Student: Which surface of the target does the binder cover? The target is a phage integrase from Actinobacillus minor, possibly just one domain, and the binder is a 91-residue minibinder.

Target sequence: MKIKNAKPKAKDYSLFDGYNLHLLIKPNNSKLWKFIYQSPETGKRIKLSLGKYPFKTLTEAREEARNYYKLLSDGICPKTHLE

Starting binder: SWRMLRRYGKIFKPLTKEVNRVGREFDAGEGGYTLDDIVKVYNEVDRAWDEFDKEVEKMPKEEEKMKMVRKLRKNQNKNIDILERIIKELQ

Backbone model:
């Protein structure tokens, strides 16, 4: 994932990093970490906000995404687990 | 409303056909698909699903309608799974 080269566009777009980790790049150049998955409980598509780049680094976002991905592998919904 | 659910069934049907065709062609080594091509299809499905879920939040939760919601969600999740597999292979 090459975040430094990612420039804003007229519409939202995302960079993909694996383990359901996305970086949402908004037209105003805000860069938001998202963890996106289907709830094992409801089937709803859930997009968890993990924080803002660069305050939350790629390494930190990857660690959180890996932890949530493991919960999914165990059949646990990350959103429900946080509540 | 049944009208909203029928509308999204009509929206999702061509998307599912496109994803299935892309999946078959990619697996056969056909179509010459780039990462950008697949990401565009992914974003199209993702946007339609986001809009659908916003409409589902507005409707009264009635069991027969929620059965249809679950069916439509399962179908779109299958579409996303196909596209994410291809994205991983192209990255």
């Amino acid at each position: 994932m090459k975040i430094k080269n990612a420039k804003p566009k007229a519409k939202d777009y995302s960079l993909f990093d694996g383990y359901n980790l996305h970086l949402l790049i908004k037209p105003n150049n805000s860069k938001l970490w998202k963890f996106i998955y289907q709830s094992p409980e409801t089937g709803k598509r859930i997009k968890l906000s993990l924080g803002k780049y660069p305050f939350k680094t790629l390494t930190e976002a990857r660690e959180e995404a890996r932890n949530y991905y493991k919960l999914l592998s165990d059949g646990i919904c990350p959103k429900t687990h946080l509540e | 409303s049944w009208r909203m659910l029928r509308r999204y069934g009509k929206i999702f049907k061509p998307l599912t056909k496109e994803v299935n065709r892309v999946g078959r062609e990619f697996d056969a080594g056909e179509g010459g698909y780039t990462l950008d091509d697949i990401v565009k299809v992914y974003n199209e499905v993702d946007r339609a699903w986001d809009e659908f879920d916003k409409e589902v939040e507005k409707m009264p939760k009635e069991e027969e309608k929620m059965k249809m919601v679950r069916k439509l969600r399962k179908n779109q999740n299958k579409n996303i799974d196909i596209l994410e597999r291809i994205i991983k292979e192209l990255q």

Tutor: It covers a set of strands and neighboring loops. The target offers the rings of F16 and H22, the polar Q38, and the positively charged K44, R45 and K47, and the binder meets them mainly with its second and third helices. Every structure and outcome here is a computer prediction, not a measurement.

Student: We begin with D46E. The binder's D46, in helix 2, forms salt bridges with the target's R45 and K47. What does a longer acid do?

Tutor: It is predicted to bind more weakly, and the model cannot place the binder with confidence. The charge is unchanged, so the extra carbon may push the carboxylate past its best position.

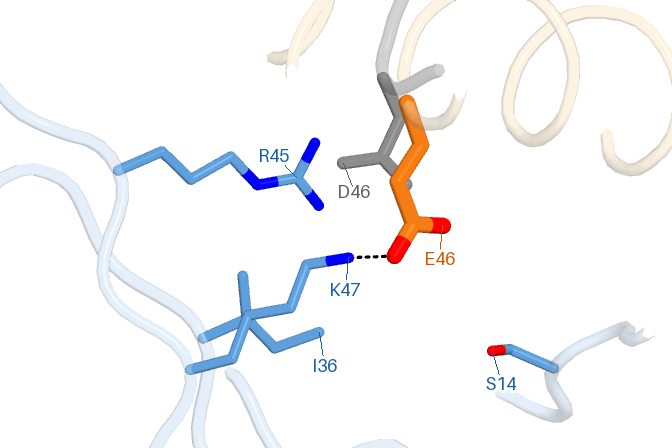
D46E near the target's S14, I36, R45 and K47, with the old side chain gray, the new one orange and target residues blue. These views use one predicted model apiece and draw its polar contacts as dashes; only those that persist from model to model count as bonds in the text.

Student: What about Q91D? The binder's terminal Q91 hydrogen-bonds to the backbone of the target's F16.

Tutor: Weaker binding is predicted, with no reliable pose. Aspartate is shorter and lacks glutamine's amide hydrogens, so it plausibly cannot keep that bond.

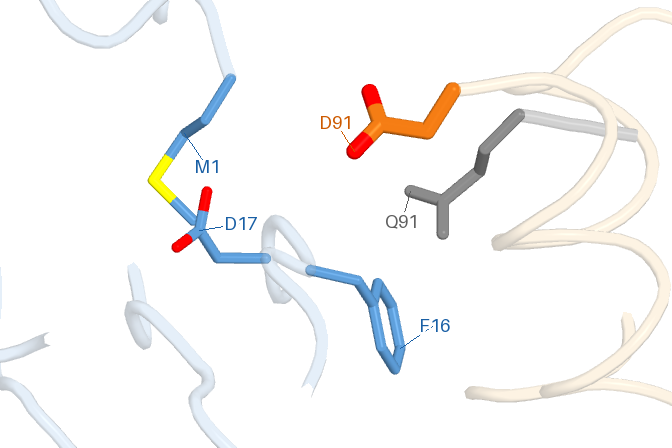
Q91D beside the target's M1, F16 and D17.

Student: And D53E? In helix 2, D53 only grazes the target's K44 and R45.

Tutor: Predicted binding is essentially unchanged. The glutamate rests against K44 but forms no salt bridge, so the added reach seems to buy little. The starting design remains the running best.

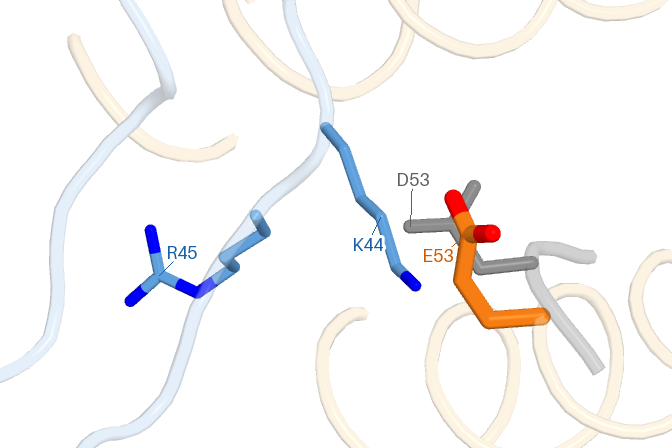
D53E with the target's K44 and R45.

Student: In helix 3, the binder's R73 lies against the target's G43 and K44. How does R73L fare?

Tutor: This variant is predicted to bind more weakly, and its placement is uncertain. Leucine may be too short to cover the surface that arginine reaches.

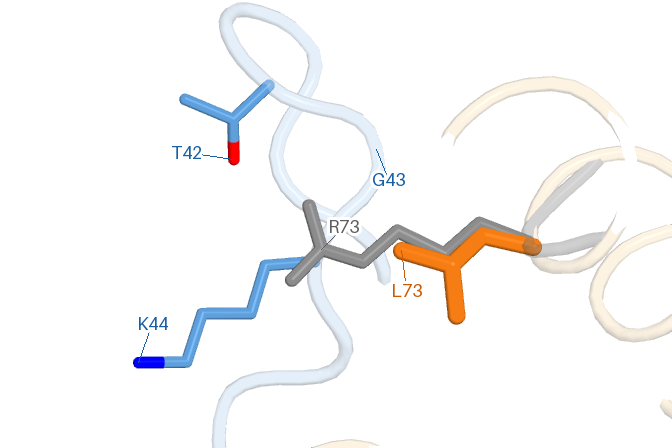
R73L, laid onto the earlier design's pose, near the target's T42, G43 and K44.

Student: And R73I, at that same contact with G43 and K44?

Tutor: Again the prediction is weaker binding, without a trustworthy pose. Both replacements are shorter and purely hydrophobic, so arginine's length or polar tip probably matters. R73 stays.

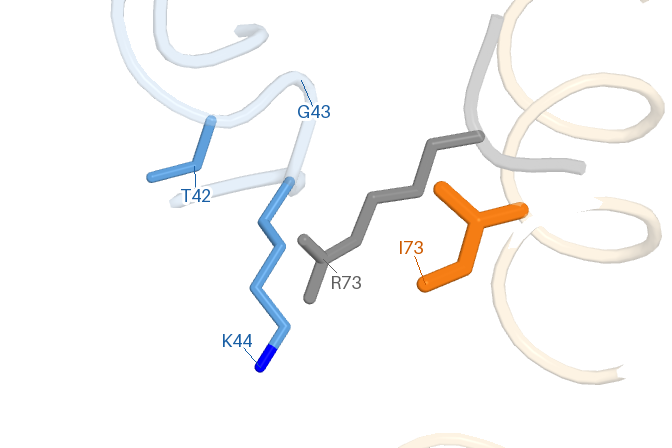
R73I near the target's T42, G43 and K44.

Student: The next round is V39H. V39, in helix 2, touches the target's F16.

Tutor: The design is predicted to bind far more tightly and becomes the running best. H39 nestles against the target's L15 and hydrogen-bonds to the backbone of F16. Nearby, the binder's Y42 gives up its contact with F16 and gains a hydrogen bond to the target's H22, while the binder's N43 meets the target's Y13 and bonds to the backbone of S14. Valine's side chain cannot hydrogen-bond, so histidine probably helps by engaging exposed strand backbone and settling its neighbors.

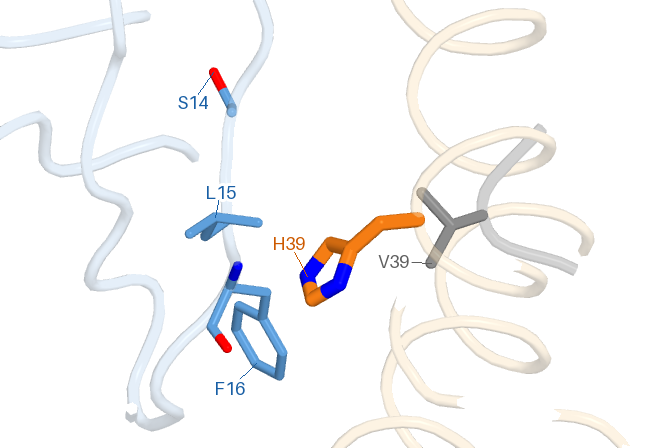
V39H alongside the target's S14, L15 and F16.

Student: With H39 in place, what does W49M do? The binder's W49, also in helix 2, leans on the target's R45.

Tutor: Tighter binding is predicted, so M49 joins the running best. Methionine keeps the contact with R45. The binder's D53 now lies against the target's K44, and its N77 hydrogen-bonds to the backbone of the target's G43. A slimmer, flexible side chain may let both helices sit closer.

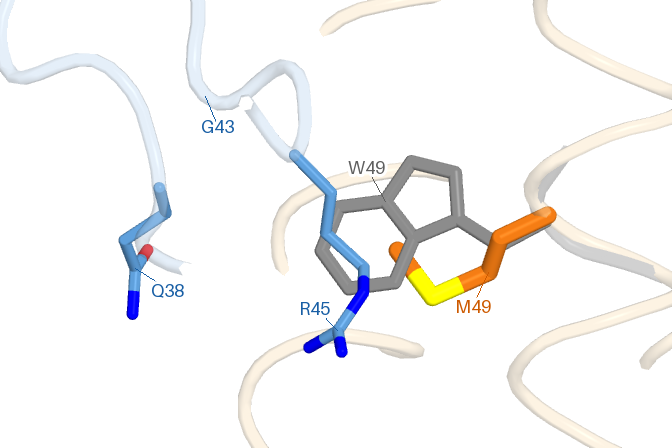
W49M with the target's Q38, G43 and R45.

Student: What about E63P? E63, in helix 3, has no lasting contact with the target.

Tutor: Predicted binding stays about level, and the mutation is not kept. Proline makes no steady contact either. It often disrupts helices, but seems tolerated here.

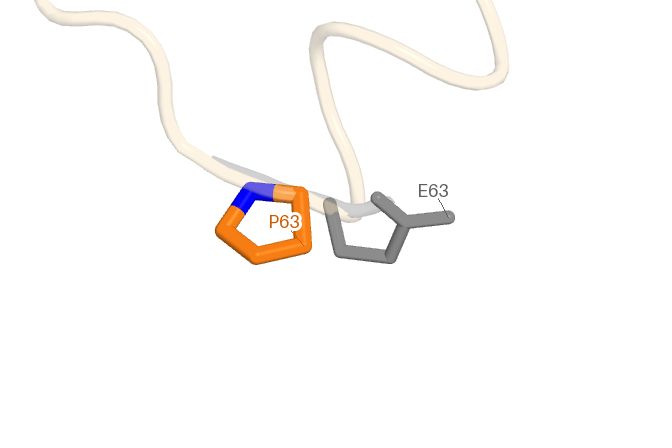
E63P, with no target residue close enough to draw.

Student: Now R47Y. The binder's R47, in helix 2, lies along the target's K11 despite their like charges, and hydrogen-bonds to the backbone of the target's D12.

Tutor: It is predicted to bind far more weakly. Tyrosine holds no steady contact with the target. Losing the grip on that loop apparently costs more than removing the repulsion saves.

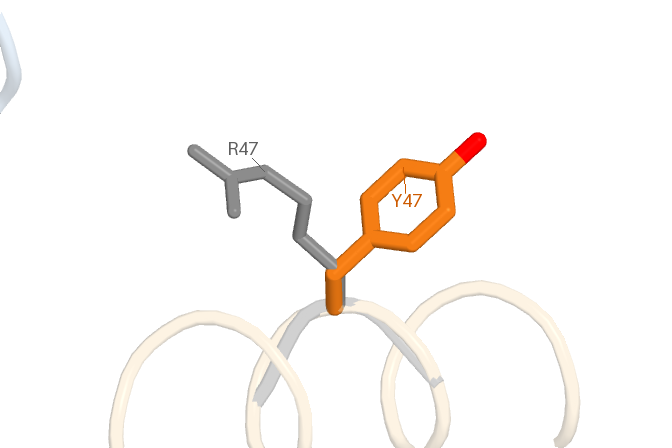
R47Y, with the old binder laid onto the new pose and no target residue close enough to draw.

Student: And R47K, which keeps the charge where arginine meets K11 and D12?

Tutor: The model predicts weaker binding. The binder's lysine still brings positive charge near K11, but loses both the snug contact and the backbone bond. Together, these rounds suggest that arginine's long reach and hydrogen-bonding guanidinium group are what count, so it stays.

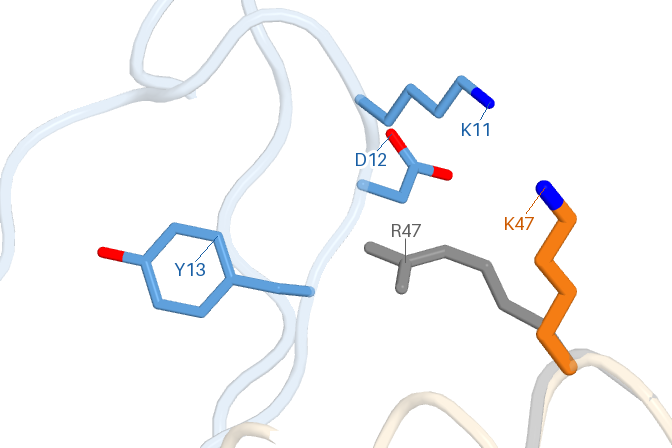
R47K near the target's K11, D12 and Y13.

Student: In helix 3, the binder's E84 sits against the target's F16. What happens with E84I?

Tutor: This one is predicted to bind more tightly, and the running best now carries H39, M49 and I84. Isoleucine touches the same F16, and a hydrocarbon side chain likely suits that ring better than a charged one that prefers water.

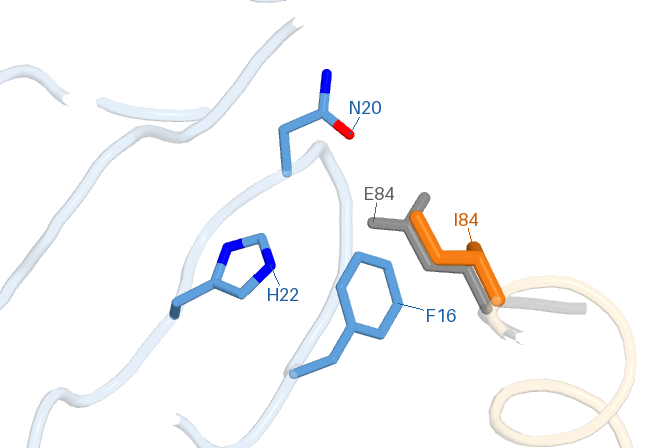
E84I with the target's F16, N20 and H22.

Student: Then D50N. The binder's D50, in helix 2, makes a salt bridge with the target's K47.

Tutor: Much weaker binding is predicted. Asparagine still hydrogen-bonds to that lysine, but it is neutral. Since the shape hardly changes, the negative charge is probably what matters.

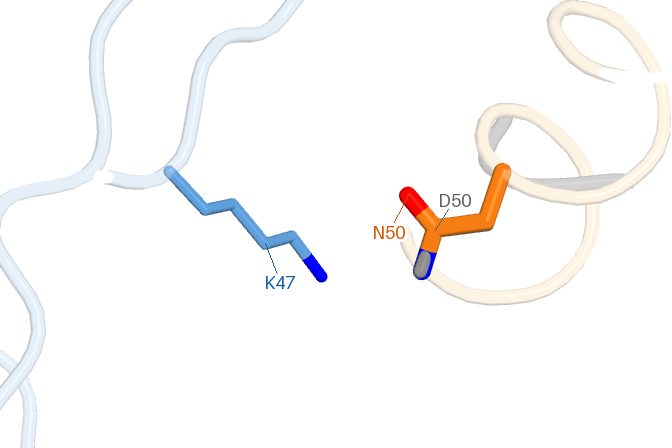
D50N facing the target's K47.

Student: How about I80D? I80, in helix 3, presses against the target's R45.

Tutor: That design is predicted to bind far more weakly. The aspartate forms no salt bridge with R45 and merely brushes the target's Q38. The binder's Y42 also loses its hydrogen bond to R45, and D53 loses touch with K44. Isoleucine may supply a nonpolar support that holds R45 in place for its other partners.

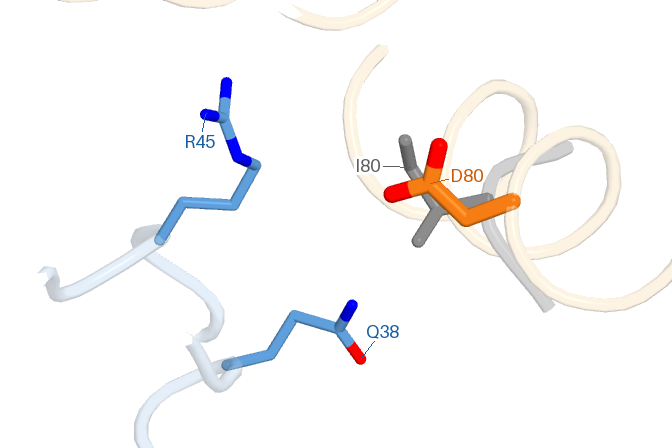
I80D near the target's Q38 and R45.

Student: What of I84F, where the binder's isoleucine now contacts the target's F16?

Tutor: The prediction is much weaker binding. Phenylalanine touches both F16 and the target's H22, so the contacts alone don't explain the drop. Its rigid ring may be too bulky for a space that isoleucine fits.

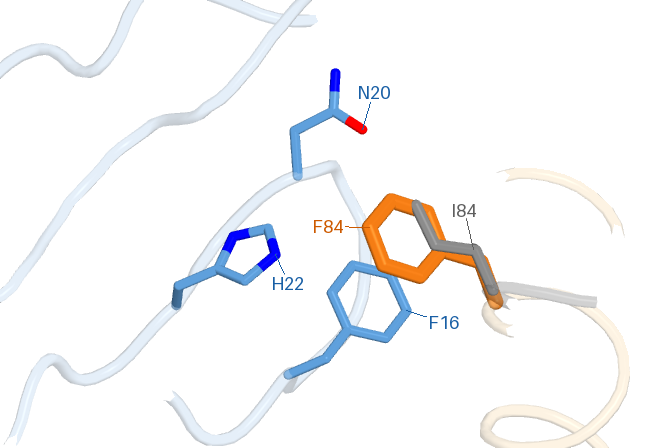
I84F with the target's F16, N20 and H22.

Student: And G9Y? G9, in helix 1, makes no persistent contact with the target.

Tutor: There is no real change in predicted binding. Tyrosine finds no steady partner either, presumably because this position lies off the interface. The running best keeps glycine.

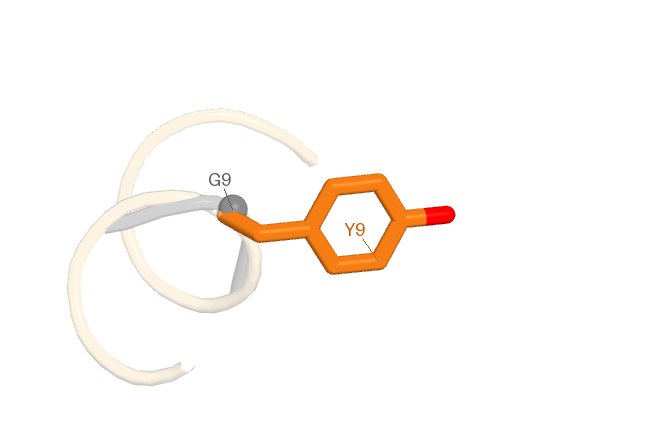
G9Y, with no target residue near enough to show.

Student: What does D46N do to the binder's salt bridges with the target's R45 and K47?

Tutor: It is predicted to bind more weakly. Asparagine hydrogen-bonds to R45, but the salt bridges are gone. Taken with D46E, this suggests that the position needs both aspartate's charge and its short length.

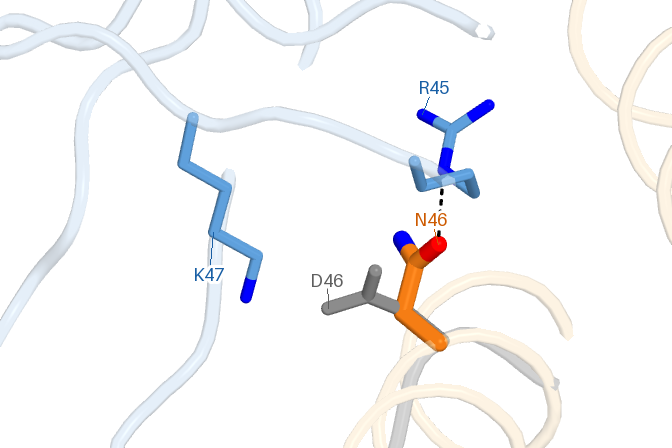
D46N beside the target's R45 and K47.

Student: Which design is best overall?

Tutor: The one combining V39H, W49M and E84I. It is predicted to bind far more tightly than the start, with a confidently modelled interface.

Final binder: SWRMLRRYGKIFKPLTKEVNRVGREFDAGEGGYTLDDIHKVYNEVDRAMDEFDKEVEKMPKEEEKMKMVRKLRKNQNKNIDILIRIIKELQ

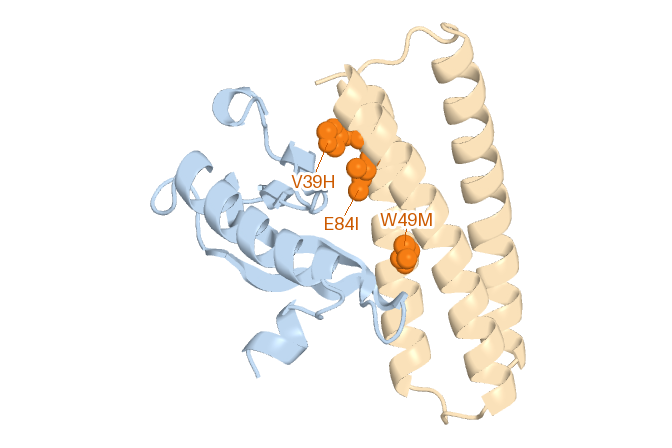
The whole final complex, with the target pale blue, the binder pale orange and the side chains that differ from the start as orange spheres.

Student: So what does this target want from a binder?

Tutor: Facing the target's R45 and K47, the predictions favor aspartates at binder positions 46 and 50, with methionine at 49 and isoleucine at 80 against R45. Around the target's F16, they favor histidine at 39 and glutamine at 91 for backbone hydrogen bonds, and a medium-sized hydrophobic residue, isoleucine, at 84. They also favor arginine at 47, for the target's K11 and D12, and at 73, for its G43 and K44. The binder's Y42, N43, E57, N77, I87 and K88 complete the modelled interface, though no round tests them.

The predictions argue against neutralizing either aspartate, lengthening the one at 46, putting aspartate at 80 or 91, and placing a bulky ring at 84. They also disfavor lysine or tyrosine at 47 and shorter hydrophobic residues at 73. Even beside this positively charged patch, an acid seems to help only where its length and position fit.